# Reshaping a minibinder against a HicB-like antitoxin domain

The target is a Sulfurimonas protein containing a HicB-like antitoxin domain, and the sequence here may cover just one domain of it. The site spans strands, a helix and neighbouring loops, mixing hydrophobic patches with many acidic side chains.

Target sequence: MMKKQITKFYKIKELKNMQYIAFMHKEDDDYVAVVPDLGFTSSYGETFAKAVEMIKEAAELYCEDLKTLPKASTLEELLQRDDLDLEPNAIPQLIDVKIS

The starting minibinder has 67 residues and meets the site with helices 1 and 2.

Starting binder: MSARFLRYARRAFEEIIEELEELIDSGDPGSRERIRRLIRRGRIIYELFEDDPEIFRRFLRLLERVE

Here is the predicted structure of the unmutated complex.
Amino acid sequence: MMKKQITKFYKIKELKNMQYIAFMHKEDDDYVAVVPDLGFTSSYGETFAKAVEMIKEAAELYCEDLKTLPKASTLEELLQRDDLDLEPNAIPQLIDVKIS
Amino acid sequence: MSARFLRYARRAFEEIIEELEELIDSGDPGSRERIRRLIRRGRIIYELFEDDPEIFRRFLRLLERVE
């Protein structure tokens, strides 16, 4: 561990990332993403990677208006919710959401 | 149902539109940044609803009002 890395830490604004689970599903020619913890914030894209890019942007915008960040549920917690009607082949994707 | 994800997405889009309508109608200059962020969120997803002309046109009309 170099002291140089510790010193640079003081220069960096305190940035936090929260990790939320998005559920990804293919619809016709697109991929759709939904984040249950973030008010079902949603996105889409022509590719899986594009849908992930867009859900990160949507999630960051959603969180920017909040005073208190929502709890980041684990996959097990989400799968146990009886009000969450997911497609059987939905793909859980952990997304890294930058908090400003 | 085969379109479960689209139901969640539609509900999220409707909430964006409803809040936009409320904030734009209020005319409060303090809402400008929140309106901008809601528009950006709406632009991310609105094309999924091109085949639902009621909700699609509601969003487009709001964009015209904000210019």
């Amino acid at each position: 561990m170099m002291k140089k890395q510790i010193t640079k830490f003081y220069k960096i604004k305190e940035l936090k990332n929260m990790q939320y689970i998005a559920f990804m599903h293919k619809e016709d020619d697109d991929y759709v993403a939904v984040v249950p913890d973030l008010g079902f914030t949603s996105s889409y894209g022509e590719t899986f990677a594009k849908a992930v890019e867009m859900i990160k942007e949507a999630a960051e915008l959603y969180c920017e208006d909040l005073k208190t960040l929502p709890k980041a549920s684990t996959l097990e917690e989400l799968l146990q919710r009886d009000d969450l009607d997911l497609e059987p082949n939905a793909i859980p994707q952990l997304i890294d959401v930058k908090i400003s | 149902m085969s379109a479960r994800f689209l139901r969640y997405a539609r509900r999220a889009f409707e909430e964006i539109i409803e809040e936009l309508e409320e904030l734009i109608d209020s005319g409060d200059p303090g809402s400008r940044e929140r309106i901008r962020r809601l528009i950006r969120r709406g632009r991310i997803i609105y094309e999924l609803f091109e085949d639902d002309p009621e909700i699609f046109r509601r969003f487009l009309r709001l964009l015209e009002r904000v210019e």

All structures and binding outcomes here are computed estimates, and none has been measured. Each step makes one or more swaps in the parent sequence, meaning the best binder so far.

## E47->K

What happens when binder E47, in helix 2, becomes lysine?

Prediction: The variant is predicted to bind better, and it becomes the parent sequence. The glutamate packs against and hydrogen-bonds to target Y44, while lysine keeps only the packing. Elsewhere, binder F5 gains target L86 and binder Y8 loses target V34. These contacts do not clearly explain the gain, though a positive charge may suit so acidic a site.

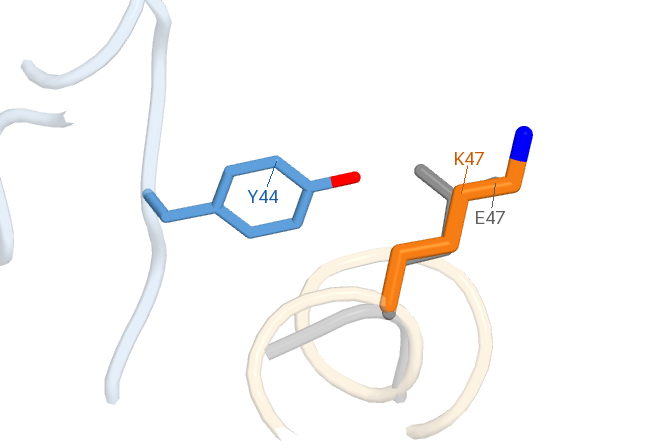
E47->K beside target Y44, with the old side chain gray, the new one orange and target residues blue. Each close-up shows one of several predicted models, with close polar atoms joined by dashes; the text follows the consensus of the predictions, so the two can differ.

## R37->E, I44->L, I45->M, L48->E

How does helix 2 respond to these swaps together?

Prediction: They are expected to reduce affinity sharply and are dropped. No reliable pose emerges, so only the old contacts offer clues. Binder R37 forms salt bridges with target E64 and D65, which a glutamate would probably repel. L48->E puts charge where leucine covers target V32 and Y44. The other swaps stay hydrophobic, but none is tested alone.

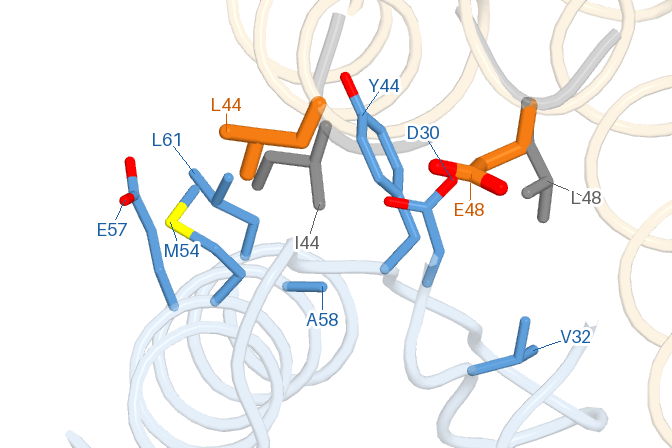
I44->L and L48->E laid onto the earlier pose, near target V32, Y44, M54 and A58.

## F5->W, R41->W, I44->S, I45->H

Does this mix of rings and a serine change the fit?

Prediction: The variant is predicted to bind far worse and is set aside, its placement uncertain. In the parent sequence, F5 nestles in helix 1 among target F23, V32, V34 and L86, while R41 lies against target L61 and Y62. Tryptophans may crowd both spots, and serine would offer little of binder I44's hydrophobic cover over target M54 and A58.

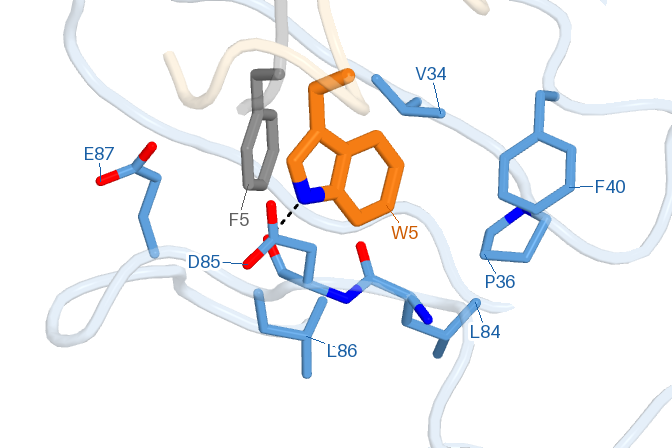
F5->W among target V34, P36, F40, L84 and L86.

## S2->N, F5->A, R41->E, K47->R

What follows from swaps spread over the N-terminal loop and both helices?

Prediction: A large loss of affinity is expected, so the parent sequence stays. The model cannot dock this variant convincingly. Alanine removes the ring binder F5 buries against the target's strands, and R41->E brings negative charge toward an acidic helix. Either could hurt, but their effects cannot be separated from those of the milder swaps.

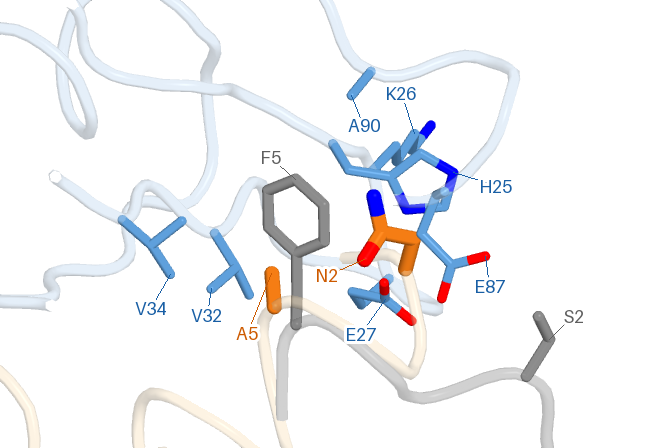
F5->A and S2->N overlaid on the earlier pose, near target H25, V32, V34 and E87.

## A3->N

What does asparagine do near the start of helix 1?

Prediction: Predicted binding is about the same, and alanine is retained. Both side chains only graze target E27 and E87, so this position probably contributes little. Neighbouring binder R4 loses its contacts with target E87 at no evident cost.

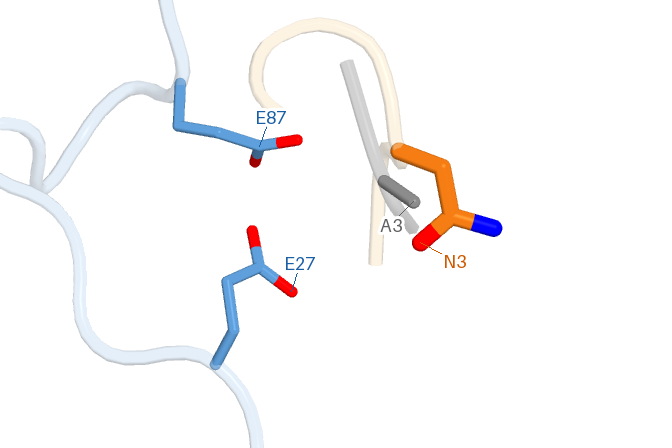
A3->N near target E27 and E87.

## A3->M, R40->L, I44->V, L48->M

How does the binder fare with this set of hydrophobic replacements?

Prediction: It is predicted to bind much worse, and the swaps are discarded. Leucine at binder position 40 still touches target L61 but cannot keep arginine's salt bridge to E57. The smaller V44 holds target S43 and M54 but no longer reaches E57 or A58. Binder M48 keeps leucine's partners and M3 remains peripheral, so the weakened grip on the target helix is the likelier cause.

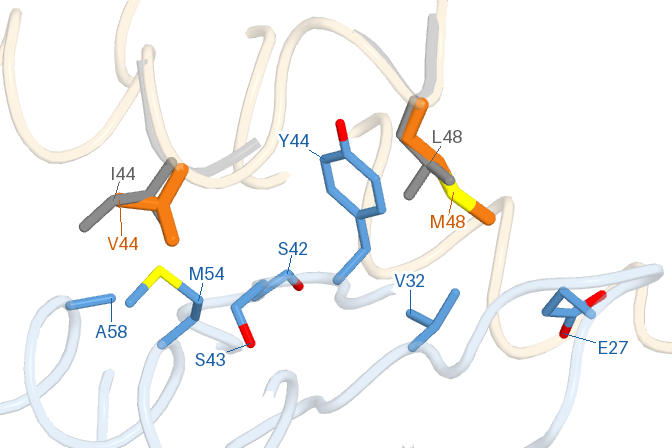
I44->V and L48->M with target V32, S43, Y44, M54 and A58.

## S2->K, A12->Q, R40->L, I45->Y

Where do these swaps leave the interface?

Prediction: Affinity is expected to fall steeply, and nothing carries forward. There is no trustworthy pose to inspect. The swaps remove the serine that hydrogen-bonds to target E87 and, again, the arginine paired with target E57. Glutamine and tyrosine also add bulk near target S42, where room may be limited.

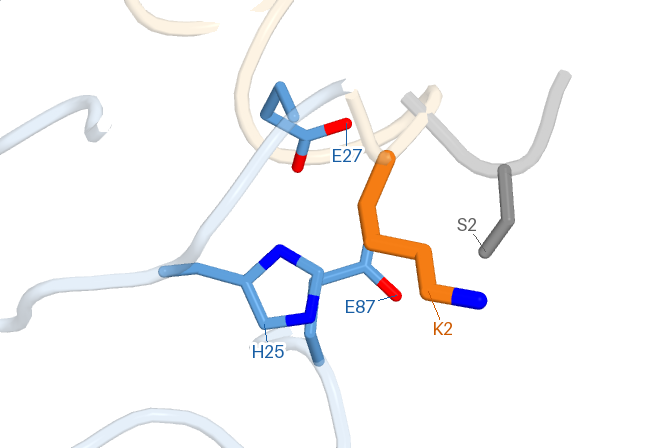
S2->K placed on the earlier pose, near target H25, E27 and E87.

## A9->L, R34->Q, R37->I, R40->Q

What if helix 2 trades these arginines for neutral residues while A9 becomes leucine?

Prediction: The result is predicted to bind far worse and is not kept. No dependable complex is modelled. In the parent sequence, these arginines line the target helix, meeting E57, E64 and D65. Losing that charge pairing is a plausible cause, although binder L9 might also crowd target S42.

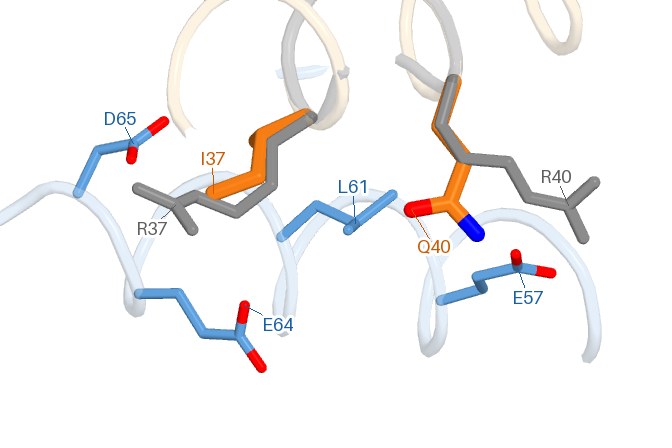
R37->I and R40->Q superimposed on the earlier pose, beside target E57, L61, E64 and D65.

## A3->L, R4->F, F5->Y, I44->M

What comes of reworking the start of helix 1 along with position 44?

Prediction: This combination is expected to reduce affinity greatly and is abandoned. Binder F4 packs on target V34, D85 and L86 but gives up arginine's salt bridge to D85 and its hydrogen bonds. Binder Y5 loses target M24, L86 and E87, perhaps because its hydroxyl suits the hydrophobic patch poorly. Binder M44 still covers target M54, E57 and A58, which points tentatively to helix 1 as the trouble.

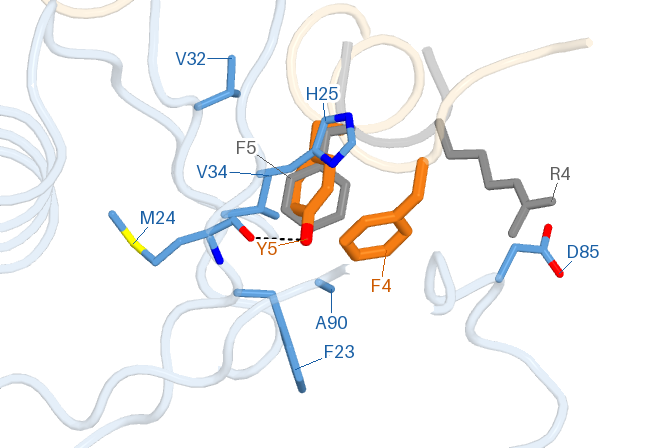
F5->Y and R4->F among target F23, H25, V32, V34 and D85.

## L6->R, Y8->H, A12->N, I45->Q

What happens when these positions become more polar?

Prediction: The variant is predicted to bind better and becomes the parent sequence. Binder R6 forms a salt bridge with target E27, where leucine only brushed V32. N12 hydrogen-bonds to the backbone of target G39, which alanine's side chain cannot do. H8 stays on target F40, though without tyrosine's bonds to the D83 and D85 backbone, and Q45 stays on target S42.

The pose also shifts: binder M1 gains backbone hydrogen bonds with target H25 and E27, while binder R4 loses its salt bridge to D85. The new polar links may outweigh the losses, but no single swap can take the credit.

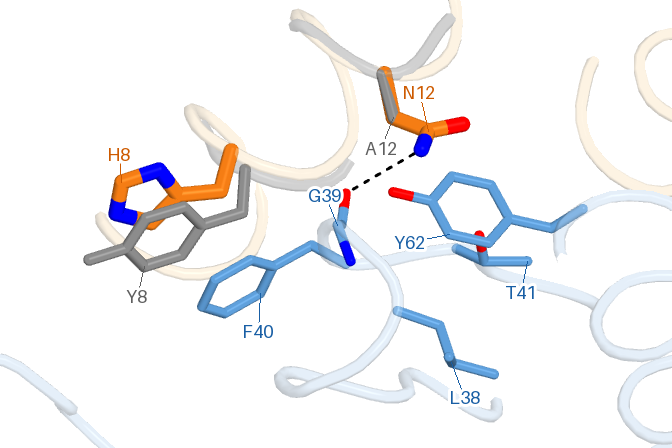
Y8->H and A12->N near target G39, F40 and T41, with the old binder laid onto the new pose.

## S2->A, F5->Y, Q45->E, Y46->R

How does the shifted interface take these swaps?

Prediction: Much worse binding is predicted, and the parent sequence stands. The variant finds no convincing placement. Binder S2 now hydrogen-bonds to the backbone of target D85, and alanine lacks its hydroxyl. Tyrosine adds a polar group where binder F5 contacts target V34, F40 and L84, while Q45->E adds acid beside target S42. Any of these might contribute.

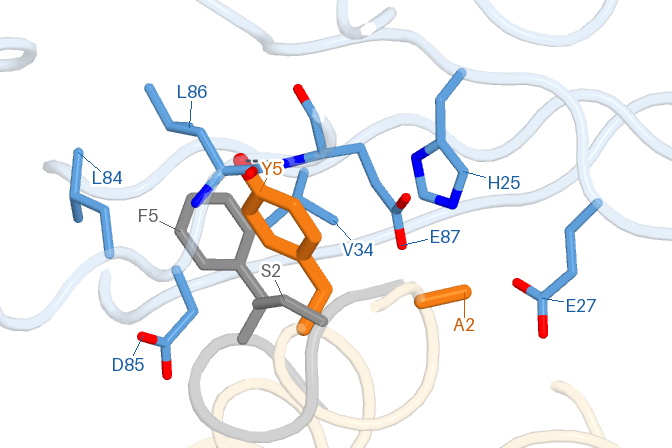
F5->Y and S2->A near target V34, L84, D85 and E87.

## F5->M, L20->A, I44->L, Y46->E

What is the effect of these swaps across both helices?

Prediction: Together they are expected to enhance affinity, and all carry forward. Binder M5 packs on target V34, F40 and L84, a narrower patch than phenylalanine covered. L44 keeps target M54, E57 and A58 and gains a backbone hydrogen bond with S43. Binder position 20 has no steady target contact, and position 46 only skims target Y44.

Binder R4 also regains its salt bridge to target D85, and K47 packs on target D30, though a few other contacts fade. The reshaped hydrophobic side chains may seat the helices better, but their effect is not isolated.

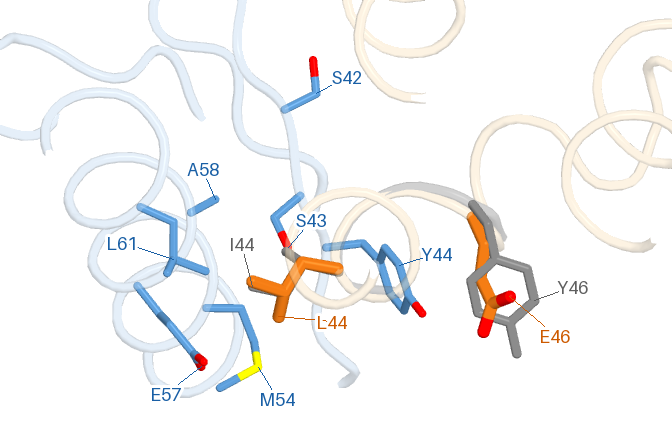
I44->L and Y46->E near target S43, Y44, M54, E57 and A58.

## R4->L

What does leucine do in place of binder R4?

Prediction: Expected affinity hardly changes, and arginine stays. Leucine still packs on target D83 and D85 but loses the D85 salt bridge and the hydrogen bond to the D82 backbone. Those polar links seem dispensable in this pose.

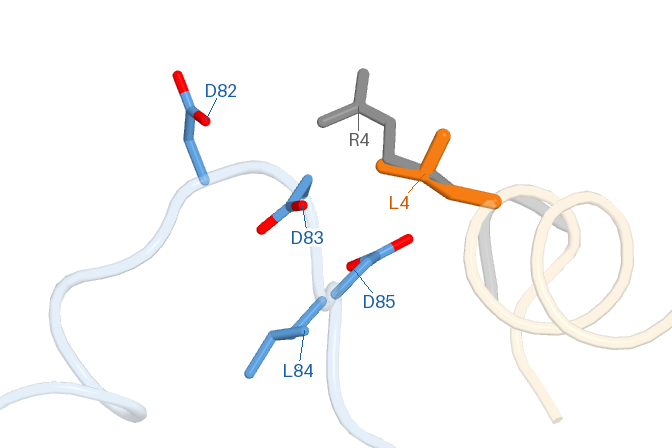
R4->L beside target D82, D83 and D85.

## L44->W

How does tryptophan fare at binder position 44?

Prediction: It is predicted to bind far worse, so leucine remains. Tryptophan keeps the backbone bond with target S43 and packs on M54 and A58, but loses E57. The distant salt bridge from binder R4 to target D85 also disappears. The bulky ring probably fits this spot poorly and disturbs how the binder sits.

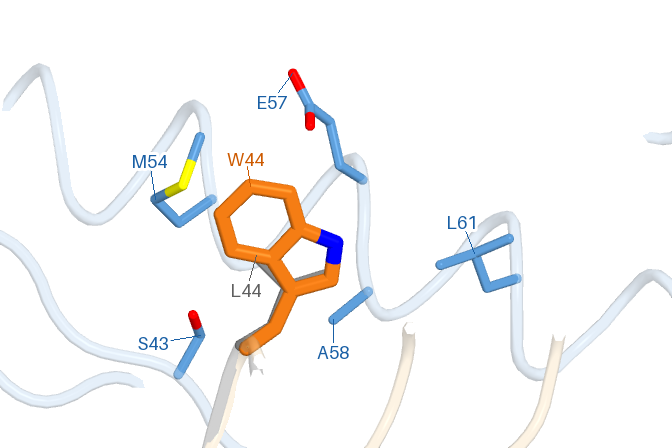
L44->W among target S43, M54, E57, A58 and L61.

## S2->N, R37->I, E46->Q, K47->S

What results from neutralizing these helix 2 charges and changing S2?

Prediction: The swaps are expected to reduce affinity substantially and are not adopted. Binder I37 loses target L61 and the salt bridge to D65. Binder S47 hydrogen-bonds to target Y44 but forfeits lysine's salt bridge to D30, and binder E33 ends up near the like-charged target E64. Binder N2 keeps serine's contacts and position 46 has little to lose, so the missing positive charges are the likelier explanation.

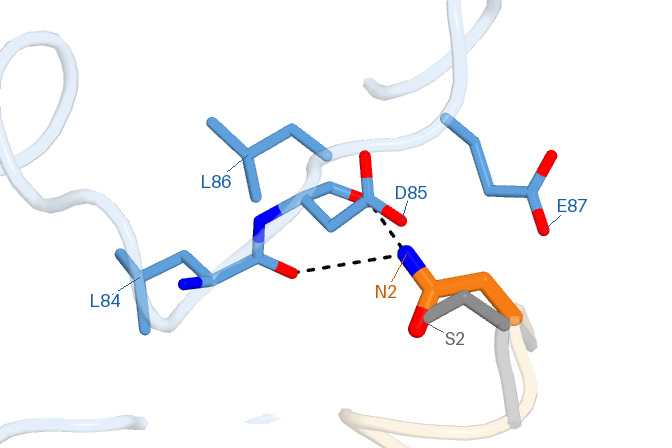
S2->N beside target L84, D85, L86 and E87.

## R4->K

Does it matter which basic residue sits at binder position 4?

Prediction: Lysine is predicted to bind about as well, and the parent sequence is unchanged. It keeps the packing on target D83 and D85 and the bond to the D82 backbone, but not the salt bridge. As with leucine, the shared packing may be enough.

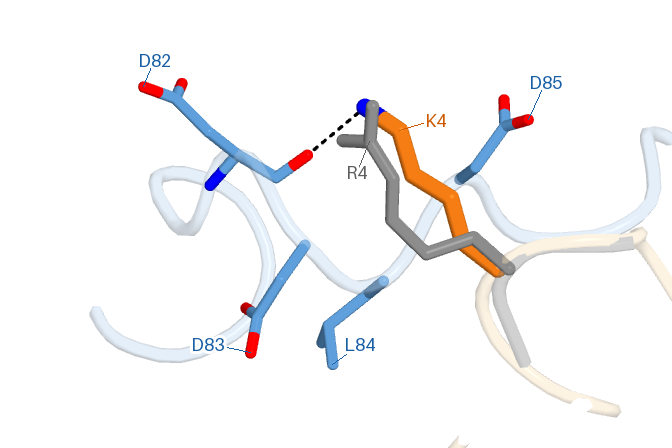
R4->K beside target D82, D83 and D85.

## The resulting binder

The best design carries E47->K, then L6->R, Y8->H, A12->N and I45->Q, then F5->M, L20->A, I44->L and Y46->E. It is predicted to bind far better than the starting binder, with a confidently modelled interface.

Final binder: MSARMRRHARRNFEEIIEEAEELIDSGDPGSRERIRRLIRRGRLQEKLFEDDPEIFRRFLRLLERVE

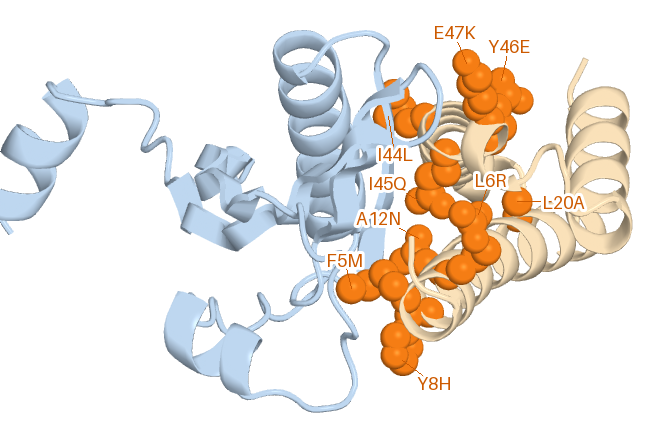
The whole final complex, with the target pale blue, the binder pale orange and side chains that differ from the start as orange spheres.

## What this target wants

The predictions favor hydrophobic anchors of moderate size: binder M5 on target V34, F40 and L84, binder L44 on target M54 and A58, and binder L48 on target V32 and Y44. Around them, they favor positive side chains facing the target's acids, with R37 at D65, R40 at E57, K47 at D30 and R6 at E27. Binder R41 covers target L61 and Y62, while binder S2, H8 and N12 hydrogen-bond to the backbone of the target's loops.

Position 4 tolerates arginine, lysine or leucine in the final pose. The clearest thing to avoid is tryptophan at binder position 44. Small side chains there, tyrosine at position 5 and loss of helix 2's arginines also look unfavorable, though that evidence comes only from combined swaps.